# Side-chain replacements in a minibinder against an archaeal pentapeptide repeat-containing protein

The target was a pentapeptide repeat-containing protein from Archaea.

Target sequence: MQDEGPIDWSFEGRQGAILHKVKAPNSNFRRCILEDADLSESNFEDSDFRKAAMRGANLMKTAFDNCDFRGTDLKKARMNMSVYRNCKFTGADLRGIRGKHAIWEGSDWWNAKLDEDLEKVLAKKWPKPSDE

Starting binder sequence: MEDIDSKSYDDWDNLEIIVKKIDGKYYLLMSDGSTMSVDYFSDAMFWINKYKASGGFKNLKVKIEQ

The two are predicted to dock like this:
């Protein structure tokens, strides 16, 4: 991975951007347009993606530990083998994603819109905490 | 490549990773047919440890060749 340091693309249009094999933890992508962007094989831990437009983005094999995805449009994103430990997903739209082997430990995936088949797997592996 | 584009989640816990050194690079060969390449063995171990962490793959198998 190439060390890019923190990136601040908040409120920017970056459709189709290539951030493949980059190391950029603590980045700010809030309200960034990243449709069809390639973020694969990268490290964006501790980053802010709130309300970003990421439809169709390639997030495969990427570390997103402790990221904020609240309100993010991730429809049809490729999320296979990516890590979403301790992420926030309230209001995110994850319909149509490809997410096999992604890790969701500590994330509130139940607060996002999901396809039913993915929801069933996540409920089994990382169940929503009970009130009891 | 069919597993990575599949909507089937039947074998989620059965990921196998083979680490091979080829021409000065380390390749992580995944059982779903995908690959990742890194320059240093320590980078390969970063990803292996990331996938082994609790809450990851219940049946993860790792083979290091070389």
């Amino acid at each position: 991975m190439q060390d890019e340091g923190p990136i601040d693309w908040s409120f920017e249009g970056r459709q189709g951007a290539i951030l493949h094999k980059v190391k950029a933890p603590n980045s700010n992508f809030r309200r960034c347009i990243l449709e069809d962007a390639d973020l694969s094989e990268s490290n964006f831990e501790d980053s802010d993606f709130r309300k970003a437009a990421m439809r169709g983005a390639n997030l495969m094999k990427t570390a997103f530990d402790n990221c904020d995805f609240r309100g993010t449009d991730l429809k049809k994103a490729r999320m296979n083998m990516s890590v979403y430990r301790n992420c926030k997903f309230t209001g995110a739209d994850l319909r149509g994603i490809r997410g096999k082997h992604a890790i969701w430990e500590g994330s509130d995936w139940w607060n996002a819109k999901l396809d039913e088949d993915l929801e069933k797997v996540l409920a089994k592996k990382w169940p929503k905490p009970s009130d009891e | 490549m069919e597993d990575i584009d599949s909507k089937s989640y039947d074998d989620w816990d059965n990921l196998e990773i083979i680490v091979k050194k080829i021409d000065g690079k380390y390749y992580l060969l995944m059982s779903d047919g995908s690959t990742m390449s890194v320059d240093y063995f320590s980078d390969a171990m970063f990803w292996i440890n990331k996938y082994k962490a609790s809450g990851g793959f219940k049946n993860l198998k790792v083979k290091i060749e070389q």

All structures and effects on binding described here were computed predictions, not measurements.

## Trial 1: p.Leu29Phe

The replacement p.Leu29Phe, in the binder's second strand, left predicted affinity essentially unchanged. Neither leucine nor phenylalanine made lasting contact with the target, so the added ring apparently had nothing to engage. Binder Trp47 lost its contact with target Met1, at no evident cost. The starting design remained the baseline, the best design so far.

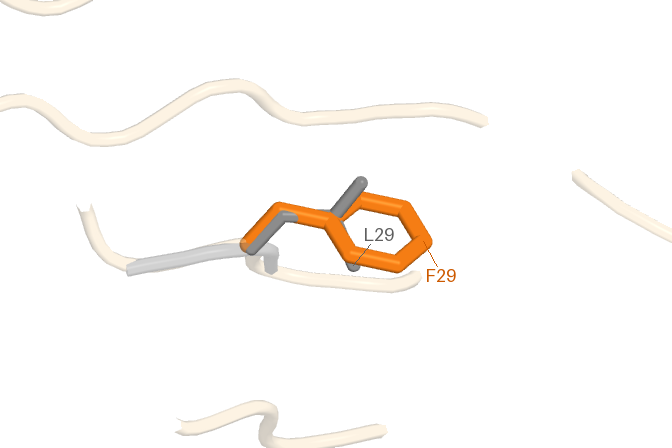
Close-up of p.Leu29Phe, with the old side chain gray and the new one orange; target residues, blue in the close-ups, are too distant to appear here. Here and below, any dashes link polar atoms that lie close in one sampled model; some don't hold up in repeat predictions, and the text doesn't count them.

## Trial 2: p.Asp3Asn

With p.Asp3Asn, in the N-terminal loop, the binder was predicted to bind more tightly. Aspartate had no persistent partner, whereas asparagine hydrogen-bonded to target Asn80 and lay against target Arg98. An amide can donate hydrogen bonds as well as accept them, which may have suited this site better than a carboxylate. Elsewhere, new hydrogen bonds joined binder Trp12 to the backbone of target Ala102, and the backbone of binder Ser54 to target Arg85, so the benefit may have been partly indirect. This variant became the baseline.

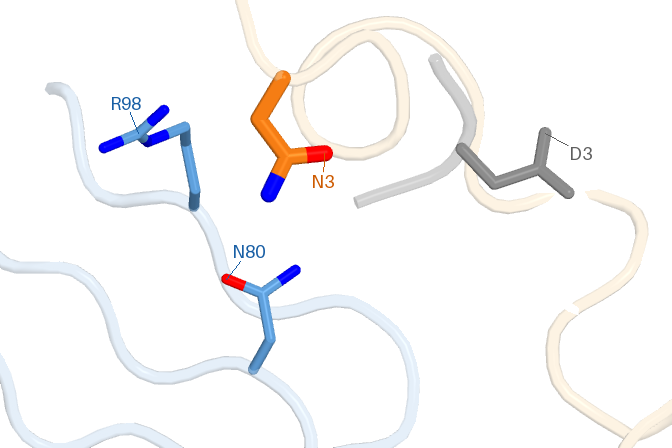
p.Asp3Asn with target Asn80 and Arg98, the old binder overlaid on the new pose.

## Trial 3: p.Met30Phe

In the second strand, p.Met30Phe was predicted to boost binding. Methionine had touched only target Met81; phenylalanine kept that contact and also reached target Lys61. Binder Asp32 came to rest against Met81 as well. A flat aromatic ring can lie against both a methionine and the hydrocarbon portion of a lysine, which plausibly explained the gain. Phe30 joined Asn3 in the baseline.

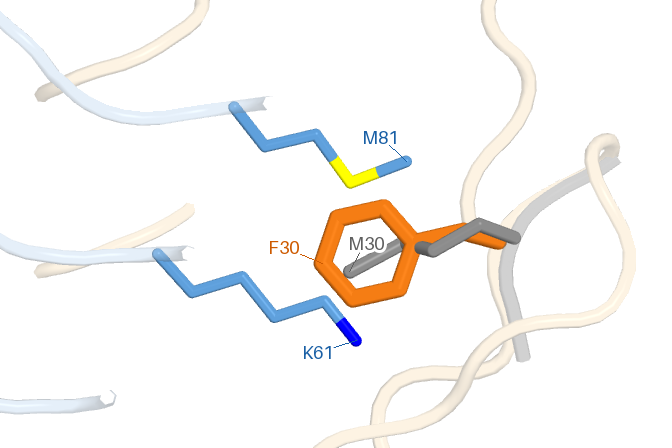
p.Met30Phe with target Lys61 and Met81.

## Trial 4: p.Phe30Leu

Predicted affinity decreased sharply with p.Phe30Leu. Leucine still met target Met81 but no longer reached Lys61. Contacts also disappeared between binder Trp12 and target Gly99 and between binder Asp32 and Met81, as did the hydrogen bond from the backbone of binder Gly55 to target Trp126. Hydrophobicity alone was evidently insufficient, and the branched side chain may have fitted poorly where a flat ring or a flexible methionine had been accommodated. Phe30 was retained.

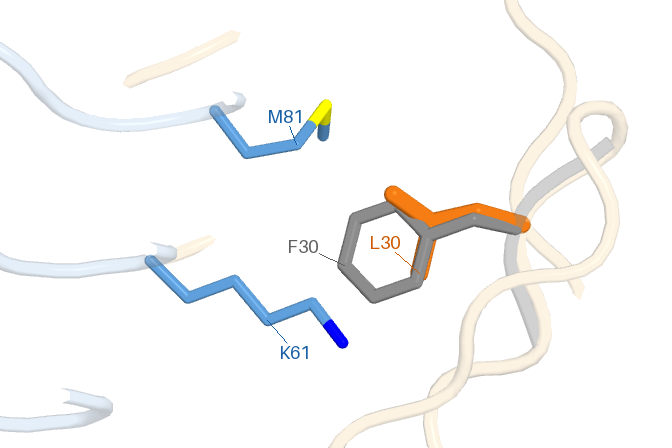
p.Phe30Leu with target Lys61 and Met81.

## Trial 5: p.Trp47Ile

The variant carrying p.Trp47Ile, in the second helix, was predicted to bind much more weakly. Tryptophan had covered target Met1, Ser42, Lys61, Thr62 and Ala63, whereas isoleucine held on to none of them. The broad indole ring probably spanned a stretch of loop surface that a short, branched side chain could not reach. A new salt bridge between binder Lys7 and target Asp115 did not compensate, and the baseline kept Trp47.

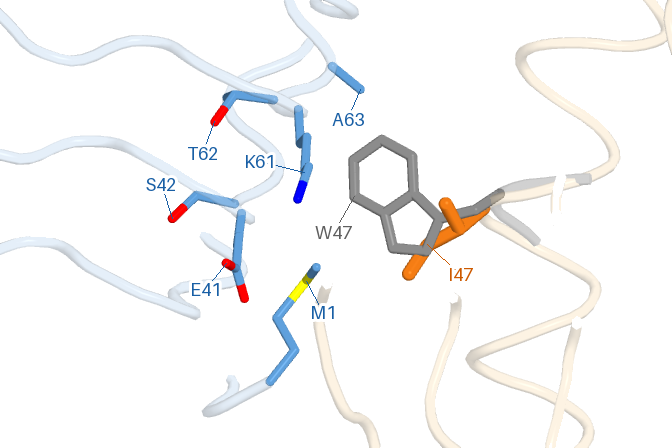
p.Trp47Ile with target Met1, Glu41, Ser42, Lys61, Thr62 and Ala63.

## Trial 6: p.Phe46Thr

Also in the second helix, p.Phe46Thr was predicted to diminish binding. Phenylalanine had rested against target Met1, and the small, polar threonine found no regular partner. Binder Trp47 lost target Ala63, and the bond from binder Gly55 to target Trp126 was lost. Binder Tyr51 switched its hydrogen bond from the backbone of target Met81 to that of His101 and, along with binder Ser54, touched target Ile103. The ring at position 46 may therefore have helped to seat the whole helix. The baseline was unchanged.

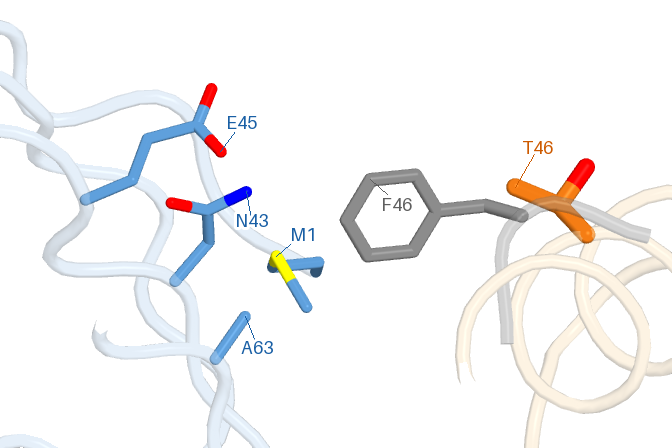
p.Phe46Thr with target Met1, Asn43, Glu45 and Ala63.

## Trial 7: p.Ser34Asp

After p.Ser34Asp, in the third strand, predicted affinity decreased. Serine had hydrogen-bonded to target Lys61. Aspartate formed a salt bridge with that lysine and lay against both it and target Met81. However, binder Trp12 lost its bond to the backbone of target Ala102, and binder Asp32 left Met81. Partly burying a charge beside a methionine may have cost more than the salt bridge returned. Ser34 was kept.

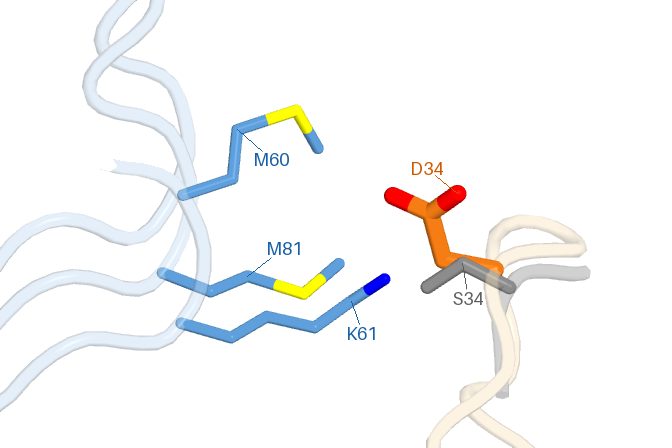
p.Ser34Asp with target Met60, Lys61 and Met81.

## Trial 8: p.Asn3Glu

The binder was predicted to bind more weakly with p.Asn3Glu. In the current baseline, Asn3 no longer showed lasting contact with the target, and glutamate only grazed target Arg98. Binder Ser6, Tyr9 and Ser54 gained interactions with target Arg98, Gly99 and Ile103, respectively, but the hydrogen bonds from binder Trp12 to target Ala102 and from binder Gly55 to target Trp126 were lost. Both acidic residues had now fared worse than asparagine, suggesting that negative charge was unfavorable here, although the residue's own contacts did not show why. Asn3 stayed.

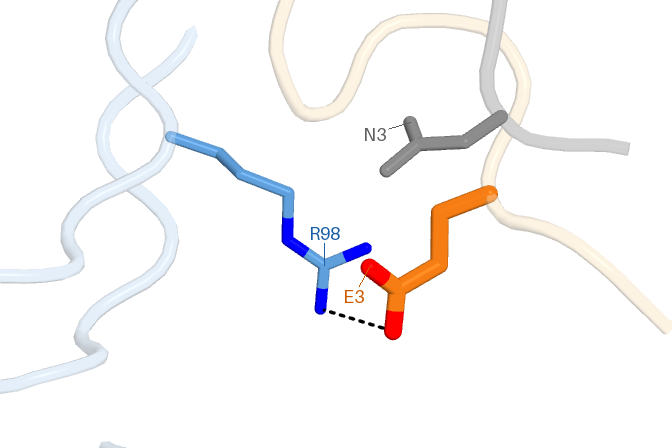
p.Asn3Glu with target Arg98, the old binder overlaid on the new pose.

## Trial 9: p.Phe30Arg

The replacement p.Phe30Arg was predicted to diminish binding greatly. Phenylalanine had lain against target Lys61 and Met81, but the arginine variant could not be placed reliably on the target, so its contacts were uncertain. A positive charge beside a lysine and a nonpolar methionine was a plausible cause. The baseline kept Phe30.

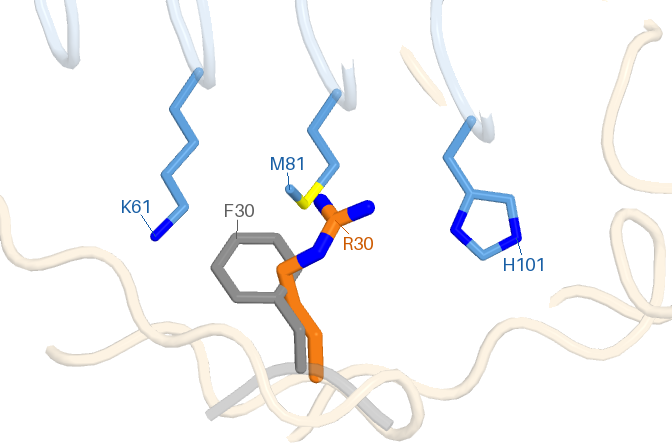
p.Phe30Arg with target Lys61, Met81 and His101.

## Trial 10: p.Phe46Arg

Predicted affinity fell with p.Phe46Arg. Arginine did not maintain the contact with target Met1, and the binder shifted on the target. Binder Ser34, Trp47 and Tyr51 made new interactions with target Met81, Val83 and the His101 backbone, respectively. Meanwhile, binder Trp12 lost its hydrogen bond to His101 and all contact with target Ala102. Since both a small polar residue and a long charged one had fared worse, the position appeared to favor a large nonpolar surface. Phe46 remained.

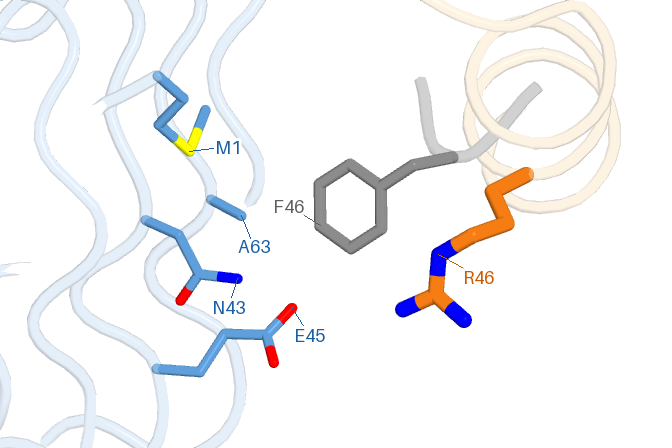
p.Phe46Arg with target Met1, Asn43, Glu45 and Ala63.

## Trial 11: p.Trp12Leu

With p.Trp12Leu, in the loop after the first helix, the binder was predicted to bind far more weakly. Tryptophan had nestled between the target's loop residues Gly99, Lys100, His101, Ala102 and Trp126 and its helical residues Leu118, Val121 and Lys125. Its backbone had hydrogen-bonded to His101, and its side chain to the Ala102 backbone. The leucine variant had no dependable modelled position on the target. Leucine lacks both the breadth of the indole and its hydrogen-bond donor, so the replacement probably removed a principal anchor. Trp12 was retained.

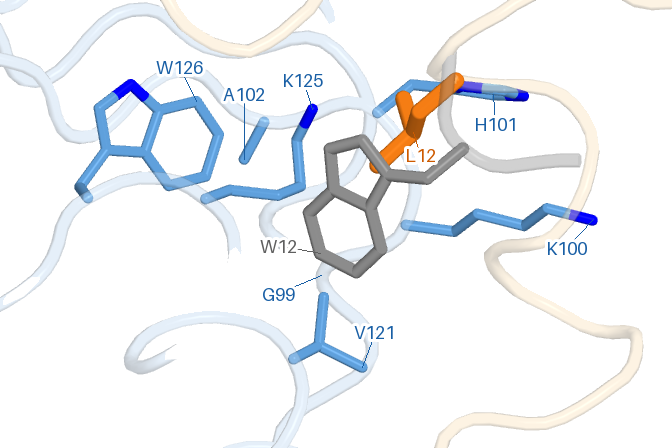
p.Trp12Leu with target Gly99, Lys100, His101, Ala102, Val121, Lys125 and Trp126, the variant overlaid on the earlier design's pose.

## Trial 12: p.Phe30Ser

Introducing p.Phe30Ser decreased predicted affinity. Serine touched target Met81 but not Lys61. Binder Trp12, Asp32 and Gly55 lost interactions with target Ala102, Met81 and Trp126, respectively, while binder Tyr9 gained a bond to the backbone of target Gly99, and binder Tyr51 and Ser54 reached target Ile103. The decrease was milder than with leucine or arginine, so neither size nor hydrophobicity alone explained the series. Serine may simply have left space unfilled, without imposing an awkward shape or a charge. The baseline stood.

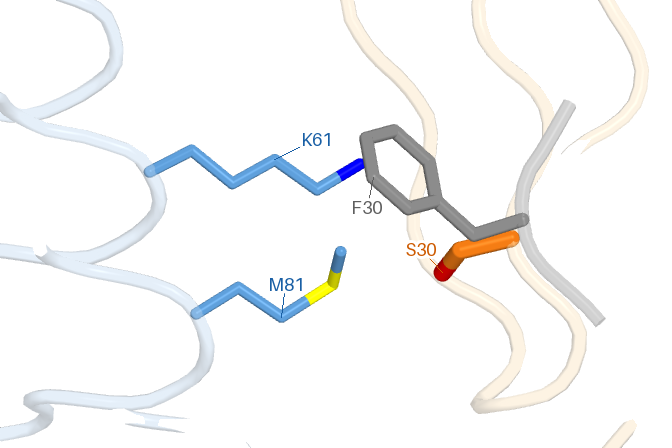
p.Phe30Ser with target Lys61 and Met81.

## Trial 13: p.Phe57Leu

In the loop after the second helix, p.Phe57Leu was predicted to boost binding. Both side chains lay against target His101 and Ile103, so the contacts did not account for the gain. The smaller leucine may have fitted the same surface more comfortably. It was carried forward with Asn3 and Phe30 as the new baseline.

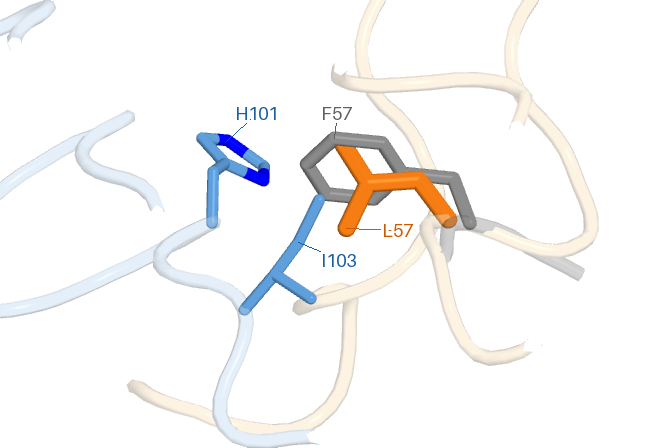
p.Phe57Leu with target His101 and Ile103.

## Trial 14: p.Glu2Ser

Near the N terminus, p.Glu2Ser made no appreciable difference to predicted affinity. Neither residue engaged the target consistently, which suggested an exposed position where losing a charge mattered little. The replacement was not adopted.

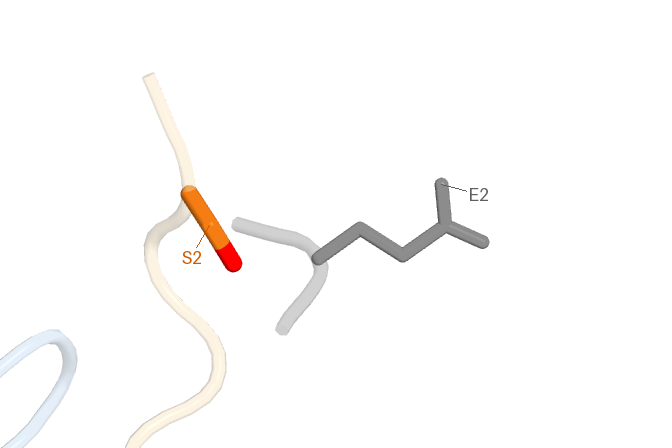
p.Glu2Ser, with the old binder overlaid on the new pose and no target residue near enough to draw.

## Trial 15: p.Ile4Glu

The variant with p.Ile4Glu, in the same loop, was predicted to bind about as tightly as the baseline. Isoleucine had brushed target Arg98, and glutamate brushed target Lys100 without forming a salt bridge. Both contacts were probably too marginal to matter, and Ile4 was kept.

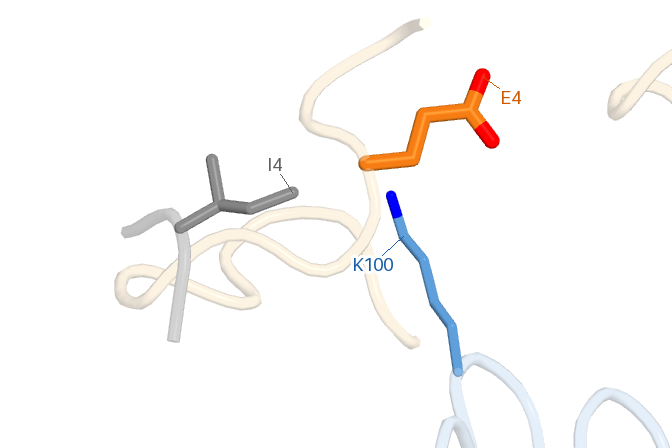
p.Ile4Glu with target Lys100, the old binder overlaid on the new pose.

## Trial 16: p.Phe46Trp

Predicted affinity held steady with p.Phe46Trp. Tryptophan exchanged the contact with target Met1 for contacts with target Asn43 and Ala63. Taken with the threonine and arginine variants, this suggested that an aromatic side chain mattered more than its particular partner. The baseline retained Phe46.

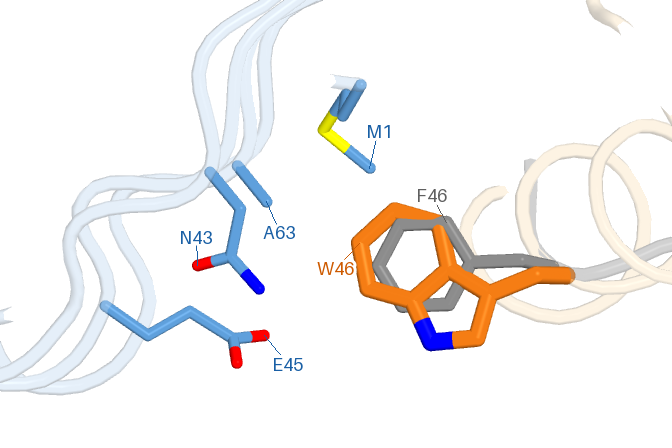
p.Phe46Trp with target Met1, Asn43, Glu45 and Ala63.

## Trial 17: p.Gly56Asn

The replacement p.Gly56Asn, in the loop after the second helix, was predicted to diminish binding. Glycine had only skimmed target Arg85, Ile103 and Trp126. Asparagine lay against target Ile103, Glu105 and Trp126, hydrogen-bonded to the latter two, and bonded through its backbone to target Lys125. Binder Ser54 also gained a bond to Glu105.

However, the backbones of binder Ala53 and Ser54 lost their bonds to Arg85, binder Trp12 lost contact with Trp126, and binder Lys50 came close to the like-charged Arg85. Adding a side chain may have reshaped the loop, gaining local contacts at the expense of more valuable ones. Gly56 was retained.

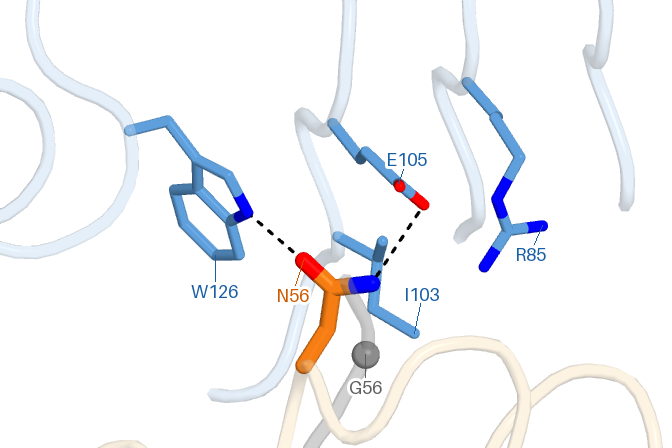
p.Gly56Asn with target Arg85, Ile103, Glu105 and Trp126.

## The resulting design

The best design combined p.Asp3Asn, p.Met30Phe and p.Phe57Leu. It was predicted to bind much more tightly than the starting design, and its interface was modelled with confidence.

Final binder sequence: MENIDSKSYDDWDNLEIIVKKIDGKYYLLFSDGSTMSVDYFSDAMFWINKYKASGGLKNLKVKIEQ

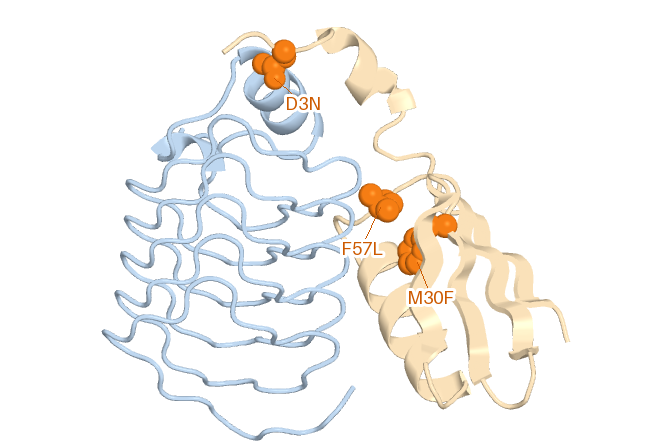
The whole final complex, with the target pale blue, the binder pale orange and the side chains that differ from the start shown as orange spheres.

## What the predictions favored for this target

The predictions favored an interface carried by aromatic binder residues. Trp12 filled the site between the target's 99–102 loop and its helical Leu118, Val121 and Lys125. Trp47 covered target Met1, Ser42 and residues 61–63, and Phe30 spanned target Lys61 and Met81. Position 46 accepted phenylalanine or tryptophan. At position 57, against target His101 and Ile103, leucine was preferred to phenylalanine.

Around these residues, the predictions favored neutral asparagine at position 3, serine at 34 for a hydrogen bond to target Lys61, and glycine at 56, beside the loop backbone that bonded to target Arg85 and Trp126. The modelled interface also included salt bridges from binder Asp13 to target Lys125 and from binder Lys50 to target Glu45 and Asp65, although these positions were not varied. Positions 2, 4 and 29 tolerated the replacements tried.

The predictions disfavored aliphatic substitutes for the rings at 12, 30 and 47, small polar residues or arginine at 30 and 46, and acidic residues at 3 and 34. They also disfavored replacements that added a salt bridge or hydrogen bonds locally while disturbing the contacts of Trp12.